The target is a VOC family protein from Pseudomonadota. Its site is a mostly helical surface with adjoining loops, and the binder is an antibody Fv with a heavy chain (HC) and a light chain (LC).

Target sequence: MILYTTLGSSDLARSKTFYDAVLTPLGATIVHDDDHAIGYRAGAGPSAGLMLMTPHNGAPASHGNGVMVALAADSPDQVDDIYDAAMATELATCEGEPGERDCVPGLYAAYFRDPDGNKLGALYFGPGPA

Starting design: VH: QVQLVQSGAEVKKPGASVKVSCKAFGYTFTRYLMHWVRQAPGQGLEWVGWIQPATGSTRYAQKFQGRVTMTRDTSISTAYMELSRLRSDDTAVYYCARFSISRSNGKVSWGQGTMVTVSS VL: DIQMTQSPSSVSASVGDRVTIACQASQYIEKYLNWYQQRPGKAPQLLIYAASRLQSGVPSRFSGSGSGTDFTLTINSLQPEDFATYYCQQRYSTPWTFGGGTKLEIK

This is the structural model for those sequences.
């Protein structure tokens, strides 16, 4: 359905520091790296799933209100690891510490923003309350 | 298995400095805060400070500000705490402890402790 | 700094007893409280995190409750191995302060 998502970056080196830390626990590897973009992929596929790019129009990067990229996690422990990795860079902003989300049965999630203000979530959907 | 292995016991005179090491195994060293906590003989636990291994950023308890320095070497996954101008009331077991940055999980692991004795 | 007041400072109890230890914060700490067990000559071990969540491998006879400023640790059916000192710790803000400890002695 979605081939990849592009997020704006005003400083690709800074974005690389952040996303190397966040995406390595997910098994992601860099599949594209040049002066304009860094692309990350986990699993099989023809292209990167997440691209950090300088804006096409040359203006400073911005983020969209209400936009969030949800990173899939395999367990609550992996959600914790992703969040800790993001915050350890000192480049992230916390938007919600890891925890169960009462609004969705079985959802365990954390939320944060990258250095350019792009919102991400680390989400695990479990079987829900027994 | 997460394991924190600390350097051996130290005996120091007042006015000296001590540097305690803490080598981390079984996890990504730069992903978690390293805390230092001490316990004087027969007393409770006292937080000394933390270091963020990824950046080297530190925070110290006010009581230790100006006397403690926390550093790390990420190439060997080792954290250090140095306490200067030692006094007899610095006699304690010094623990390193790995804590998650999140406050809502059970990712807490302790080193075995290092006894530091300050006597004249 | 947030002060943690722990009571009692010591308690004598028999195997099979129910023991309750209290911990009070000087200001609101939500649920960010840990409980530790420390046996003589050993490092502390996490029992309870986030006030009420049992750490993996900890027996179910241990339980924690409370939020805000008032917290309790309960040990149901005390066993010989529970003979230790217990500490609470707040994780709400630095410095991460500990309670003064409760020494649990078997009589």
């Amino acid at each position: 359905m979605i081939l990849y998502t592009t997020l704006g970056s005003s400083d690709l080196a800074r974005s690389k520091t952040f996303y190397d830390a966040v995406l390595t626990p997910l098994g992601a590897t860099i599949v594209h790296d040049d002066d304009h973009a860094i692309g990350y992929r986990a699993g099989a596929g023809p292209s990167a799933g997440l691209m950090l790019m300088t804006p096409h129009n040359g203006a400073p990067a911005s983020h969209g209100n209400g936009v969030m990229v949800a990173l899939a996690a395999d367990s609550p422990d992996q959600v914790d690891d992703i969040y800790d990795a993001a915050m350890a860079t000192e480049l992230a902003t916390c938007e919600g510490e890891p925890g169960e989300r009462d609004c969705v049965p079985g959802l365990y999630a954390a939320y944060f923003r990258d250095p350019d203000g792009n919102k991400l979530g680390a989400l695990y959907f479990g079987p829900g309350p027994a | 298995q997460v394991q924190l292995v600390q350097s051996g016991a130290e005996v120091k005179k007042p006015g000296a400095s001590v540097k305690v090491s803490c080598k981390a195994f079984g996890y990504t060293f730069t992903r978690y805060l390293m805390h230092w906590v001490r316990q004087a003989p027969g007393q409770g636990l006292e937080w000394v400070g933390w270091i963020q291994p990824a950046t080297g950023s530190t925070r110290y308890a006010q009581k230790f500000q100006g006397r403690v320095t926390m550093t790390r070497d990420t190439s060997i996954s080792t954290a250090y705490m140095e306490l200067s101008r030692l006094r007899s009331d610095d006699t304690a077991v010094y623990y390193c402890a790995r804590f998650s940055i999140s406050r809502s999980n059970g990712k807490v692991s302790w080193g075995q402790g290092t006894m530091v004795t300050v006597s004249s | 700094d947030i002060q943690m007041t722990q009571s009692p400072s010591s308690v004598s109890a028999s195997v099979g007893d129910r023991v309750t230890i209290a911990c009070q914060a000087s200001q609101y700490i939500e649920k960010y409280l840990n409980w530790y067990q420390q046996r003589p000559g050993k490092a502390p071990q996490l029992l309870i995190y986030a006030a009420s969540r049992l750490q993996s491998g900890v027996p179910s006879r241990f339980s924690g409750s409370g939020s805000g400023t008032d917290f309790t640790l309960t040990i149901n059916s005390l066993q010989p191995e529970d003979f230790a000192t217990y500490y609470c710790q707040q994780r709400y803000s630095t410095p991460w302060t500990f309670g003064g400890g409760t020494k649990l002695e078997i009589k």

All structures and outcomes here come from computed predictions, not measurements. Numbering runs sequentially along each chain, and residues without HC or LC belong to the target.

What happens when HC Arg31His, HC Thr55Ile and HC Ile101Asn are made together? In the starting design, the arginine rests against Asp84, the threonine hydrogen-bonds to Glu90, and the isoleucine touches Met87 and Ala88 while its backbone bonds to Asp84.

The candidate outperforms the start in silico and becomes the running best. HC His31 hydrogen-bonds to Asp81 and touches Ala85, HC Ile55 lies against Glu90, and HC Asn101 and the unchanged HC Ser100 gain hydrogen bonds to Asp84. Better pairing with these acidic residues may explain the gain, though no mutation can be singled out.

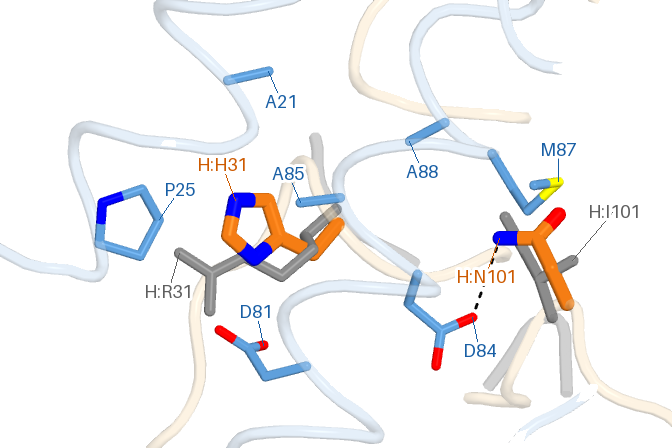
HC Arg31His and HC Ile101Asn near Asp81, Asp84 and Met87, with old side chains gray, new ones orange and target residues blue. In every panel, a dashed line is a polar contact in that particular model; a bond that most other predictions lack is treated as absent in the text.

How does the CDR-H3 loop respond to HC Ser100Lys, HC Ser102Asn and HC Asn105Gln? HC Ser100 hydrogen-bonds to Asp84, HC Ser102 touches Tyr83 and Pro98 and bonds to Glu97, and HC Asn105 grazes Asp80 and Asp84.

The combination is predicted to diminish binding sharply, and no reliable complex emerges. Every replacement is larger, so crowding is plausible, but the culprit is unknown.

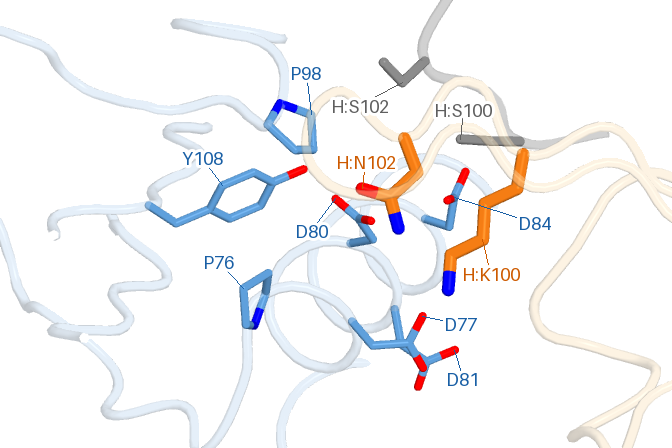
HC Ser102Asn and HC Ser100Lys, overlaid on the earlier pose near Asp80, Asp84 and Pro98.

What does HC Gln52Phe do in CDR-H2, where the glutamine lies against Ala88 and Glu90?

It is predicted to boost binding and is carried forward. The ring contacts Ala21, Ala85, Ala88 and Thr89, whose methyl groups probably suit a nonpolar partner better than an amide. Nearby contacts shift too: HC His31 trades its hydrogen bond to Asp81 for a backbone bond with Ala85, and HC Ile55 leaves Glu90.

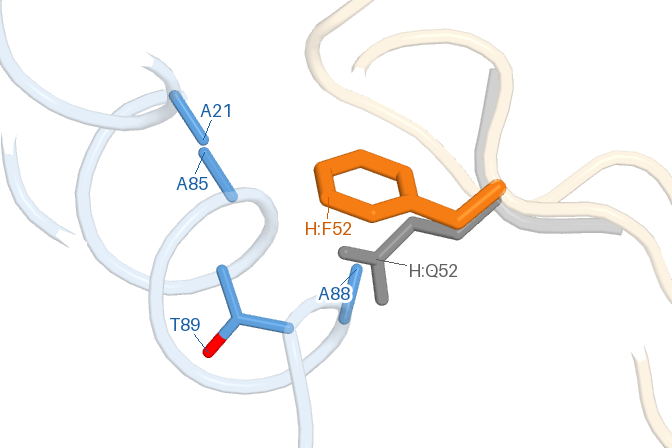
HC Gln52Phe among Ala21, Ala85, Ala88 and Thr89, with the old binder overlaid on the new pose.

What follows from reversing a charge with HC Lys107Asp? The lysine forms salt bridges with Asp77 and Asp80.

This candidate underperforms the running best by a wide margin in silico and cannot be placed with confidence. An aspartate cannot make those bridges and would likely be repelled by the target's carboxylates.

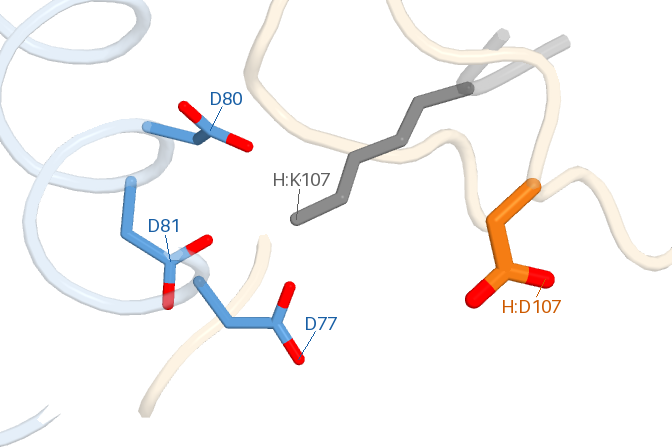
HC Lys107Asp beside Asp77, Asp80 and Asp81.

What if charges are preserved, with HC Ser57Asn, HC Arg103Lys and HC Lys107Arg? The serine brushes Ala88, the arginine holds Glu97 by a salt bridge and a backbone hydrogen bond, and the lysine pairs with Asp77 and Asp80.

Binding is predicted to diminish greatly. The pose is too uncertain to show which mutation is responsible, but keeping the charges is evidently not enough.

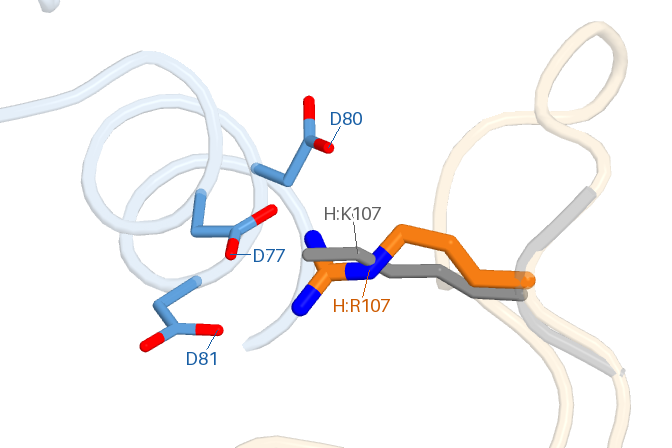
HC Lys107Arg, superimposed on the earlier pose by Asp77, Asp80 and Asp81.

How do HC Ala54Leu, HC Asn105Ser and HC Lys107Arg fare as a set? The alanine touches Ala21, the asparagine just reaches Asp80, and the lysine bridges Asp77 and Asp80.

In silico, the set underperforms severely, with no dependable pose. It shares HC Lys107Arg with the previous candidate, which casts suspicion on that mutation without isolating it.

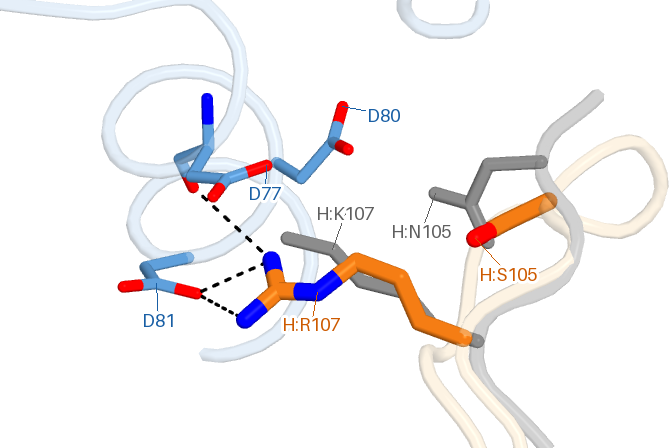
HC Lys107Arg and HC Asn105Ser near Asp77, Asp80 and Asp81.

What does HC Lys107Arg do alone, replacing the partner of Asp77 and Asp80?

It too is predicted to diminish binding steeply, leaving the binder's placement unresolved. This mutation could therefore account for both preceding losses. Arginine's longer reach and broad, flat guanidinium group may fit poorly where lysine's compact amine sits.

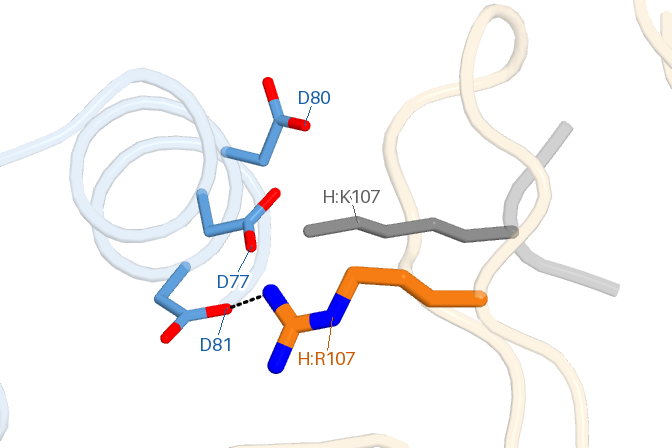
HC Lys107Arg with Asp77, Asp80 and Asp81.

And HC Ser57Asn alone, where the serine only skims Ala88?

The candidate roughly matches the running best in silico and is not kept. The asparagine hydrogen-bonds to Glu90 and the backbone of Ala88, while HC Ser104 loses a hydrogen bond to Glu97. These changes may offset each other, and new polar bonds often add little because they replace bonds to water.

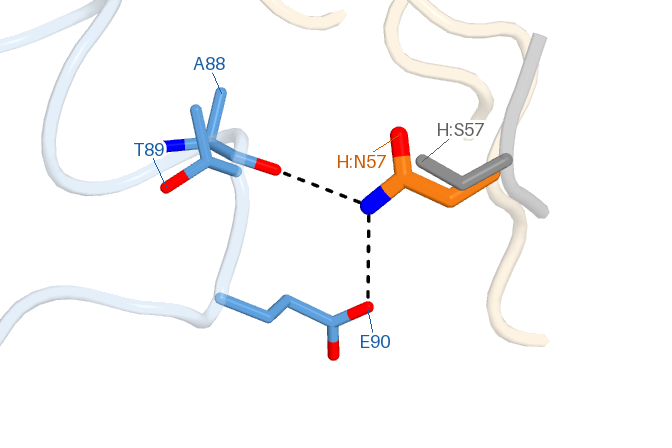
HC Ser57Asn next to Ala88, Thr89 and Glu90.

What comes of exchanging isomers with HC Leu33Ile in CDR-H1? The leucine sits against Ala88.

The exchange underperforms heavily in silico and yields no trustworthy structure. With size and nonpolar character preserved, shape is the likely cause: isoleucine branches closer to the backbone and may disturb the loop or miss Ala88.

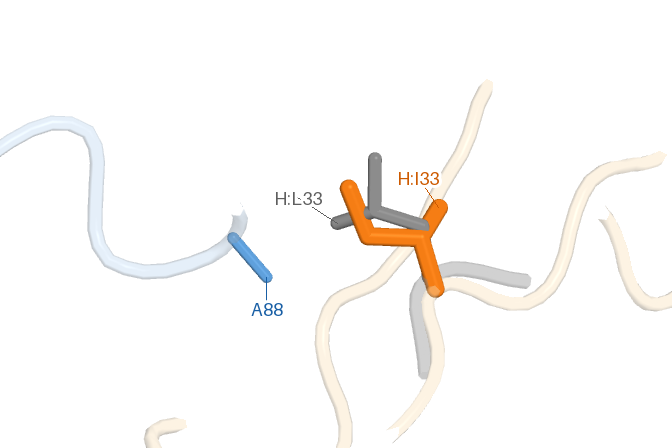
HC Leu33Ile beside Ala88.

How does a candidate combining HC Ala54Leu, HC Arg103Lys and HC Lys107Arg compare? The alanine contacts Ala21, the arginine pairs with Glu97, and the lysine with Asp77 and Asp80.

It underperforms the running best in silico. HC Leu54 still touches Ala21, HC Lys103 keeps the backbone bond to Glu97 but lacks the salt bridge, and HC Arg107 pairs with Asp80 and Asp81, abandoning Asp77. HC His31 also loses Ala85. The loss is smaller than with HC Lys107Arg alone, suggesting that one or both companions partly compensate.

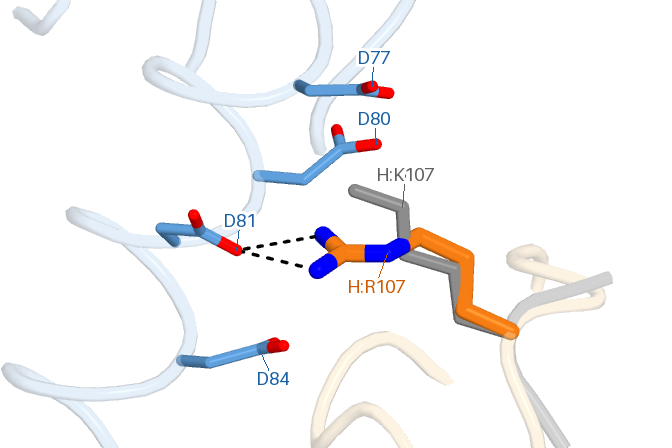
HC Lys107Arg among Asp77, Asp80, Asp81 and Asp84.

What if HC Ile55Thr restores a starting residue? In the running best, the isoleucine leans on Thr17.

The reversal is predicted to diminish binding markedly, and no convincing pose is found. This supports isoleucine in the present setting, perhaps because its larger nonpolar surface helps seat CDR-H2 alongside HC Phe52.

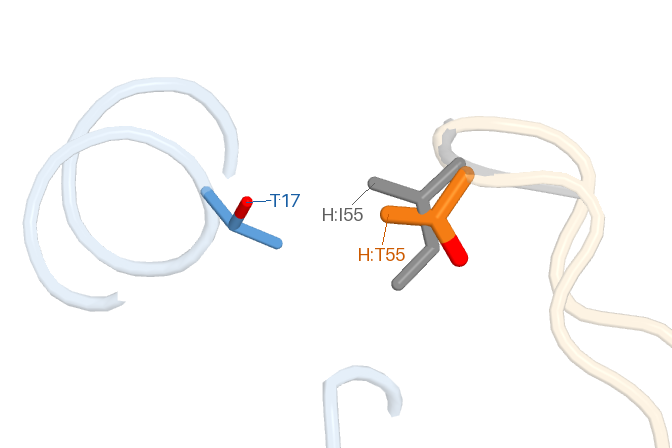
HC Ile55Thr near Thr17.

What does HC Ala54Leu do by itself, at the position touching Ala21?

It outperforms the running best in silico and is adopted. The leucine keeps Ala21 as its partner and may bury more nonpolar surface there. Elsewhere, HC Thr28 gains a hydrogen bond to Asp81 and HC Ile55 leaves Thr17, so a small repositioning may also contribute. In the earlier combinations, HC Lys107Arg probably masked this benefit.

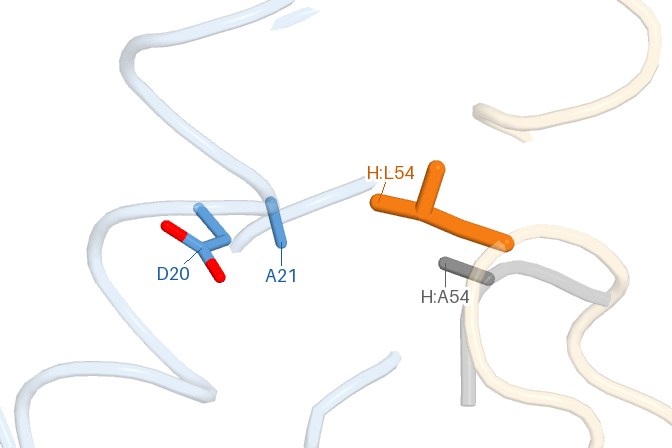
HC Ala54Leu alongside Asp20 and Ala21.

What is the effect of adding positive charge with HC Ser104Lys? The serine hydrogen-bonds to Glu97 through both backbone and side chain.

The mutation is predicted to diminish binding. Lysine retains the backbone bond and lies along Glu97 without forming a salt bridge, and HC Ser102 loses Pro98. A short, well-placed hydroxyl seems more useful here than an unpaired charge.

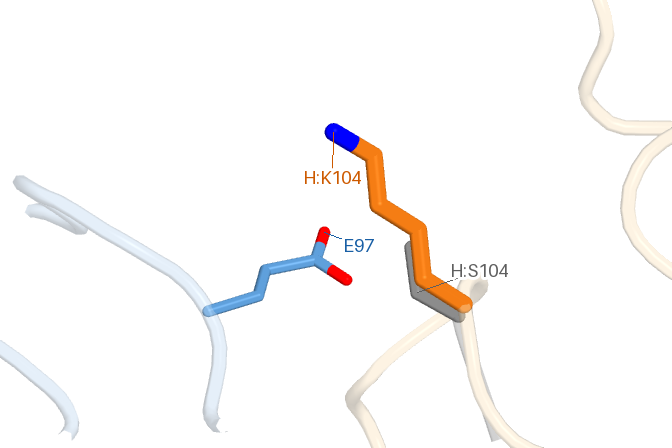
HC Ser104Lys at Glu97.

How does HC Tyr32Arg fare? The tyrosine hydrogen-bonds to Asp81 and rests against both Asp81 and Asp84.

It underperforms drastically in silico, with no credible arrangement of the complex. Although arginine complements the local charge, it probably cannot reproduce the fit of a rigid ring tipped with a hydroxyl.

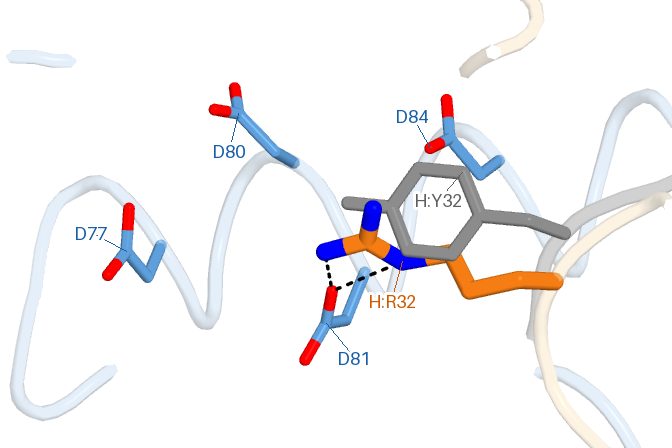
HC Tyr32Arg near Asp77, Asp80, Asp81 and Asp84.

What does HC Lys107Arg do now that HC Leu54 is in place? The lysine still bridges Asp77 and Asp80.

Once more, binding is predicted to diminish greatly. The modelled arginine pairs with Asp81 in place of both former partners, while HC Thr28 loses Asp81 and HC His31 loses Ala85. The bulkier group appears to unsettle CDR-H1 as well as its own contacts.

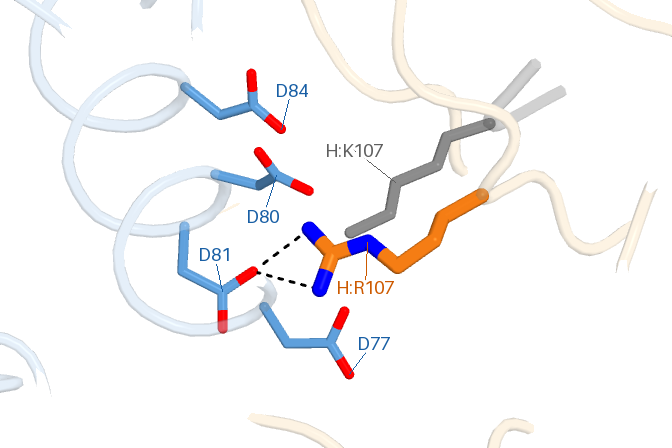
HC Lys107Arg shown with Asp77, Asp80, Asp81 and Asp84.

What happens when HC Asn101Phe introduces a ring? The asparagine touches Met87, and both its backbone and its side chain hydrogen-bond with Asp84.

The candidate underperforms badly in silico, and its position on the target is uncertain. Phenylalanine cannot make the amide's bond to the backbone of Asp84 and may be too bulky. The starting isoleucine also lacks a polar side chain, which is consistent with a preference for asparagine.

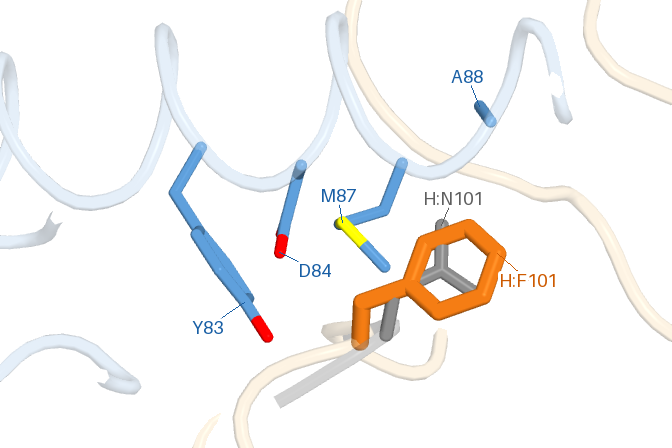
HC Asn101Phe by Tyr83, Asp84, Met87 and Ala88.

What does removing a charge with HC Arg59Gln do? The arginine lies against Glu90 and forms a salt bridge with it.

This mutation is predicted to diminish binding. The glutamine makes no consistent target contact, probably because it is shorter and has no charge to attract Glu90.

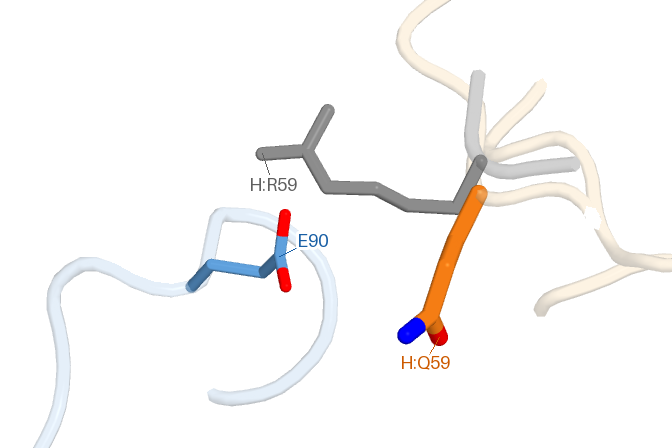
HC Arg59Gln near Glu90.

The overall best design carries HC Arg31His, HC Gln52Phe, HC Ala54Leu, HC Thr55Ile and HC Ile101Asn. It far outperforms the start in silico, and its interface is modelled with confidence.

Final design: VH: QVQLVQSGAEVKKPGASVKVSCKAFGYTFTHYLMHWVRQAPGQGLEWVGWIFPLIGSTRYAQKFQGRVTMTRDTSISTAYMELSRLRSDDTAVYYCARFSNSRSNGKVSWGQGTMVTVSS VL: DIQMTQSPSSVSASVGDRVTIACQASQYIEKYLNWYQQRPGKAPQLLIYAASRLQSGVPSRFSGSGSGTDFTLTINSLQPEDFATYYCQQRYSTPWTFGGGTKLEIK

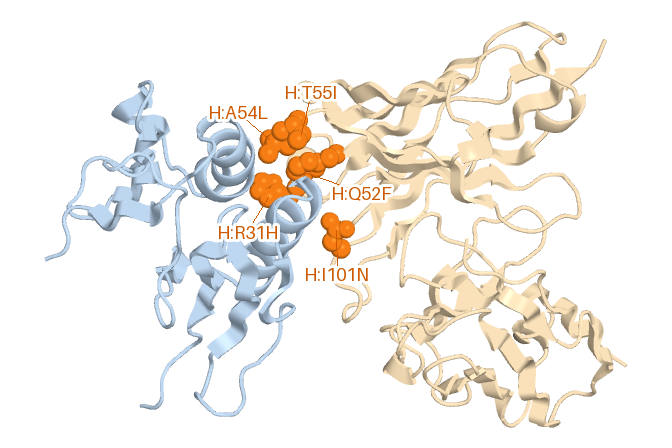
The whole final complex, with the target pale blue, the binder pale orange and side chains that differ from the start as orange spheres.

The predictions favor a binder that meets this target's acidic residues with closely fitted polar groups and its alanine-rich patch with nonpolar ones. The HC carries the final interface, and the starting salt bridge from LC Arg53 to Glu100 no longer appears.

Among the acidic residues, the predictions favor lysine at HC 107 for Asp77 and Asp80, tyrosine at HC 32 for Asp81 and Asp84, asparagine at HC 101 for Asp84, serine at HC 104 for Glu97, and arginine at HC 59 for Glu90. HC His31, HC Ser100, HC Ser102 and HC Arg103 support this network, although none is tested alone. Over Ala21, Ala85 and Ala88, the preference is for phenylalanine at HC 52 and leucines at HC 33 and HC 54, with isoleucine nearby at HC 55.

The predictions argue against aspartate or arginine at HC 107, a bulky ring at HC 101, isoleucine at HC 33, and trading established hydrogen bonds for extra positive charge. On this surface, matching charge or polarity appears to help only when the side chain's length and shape also fit.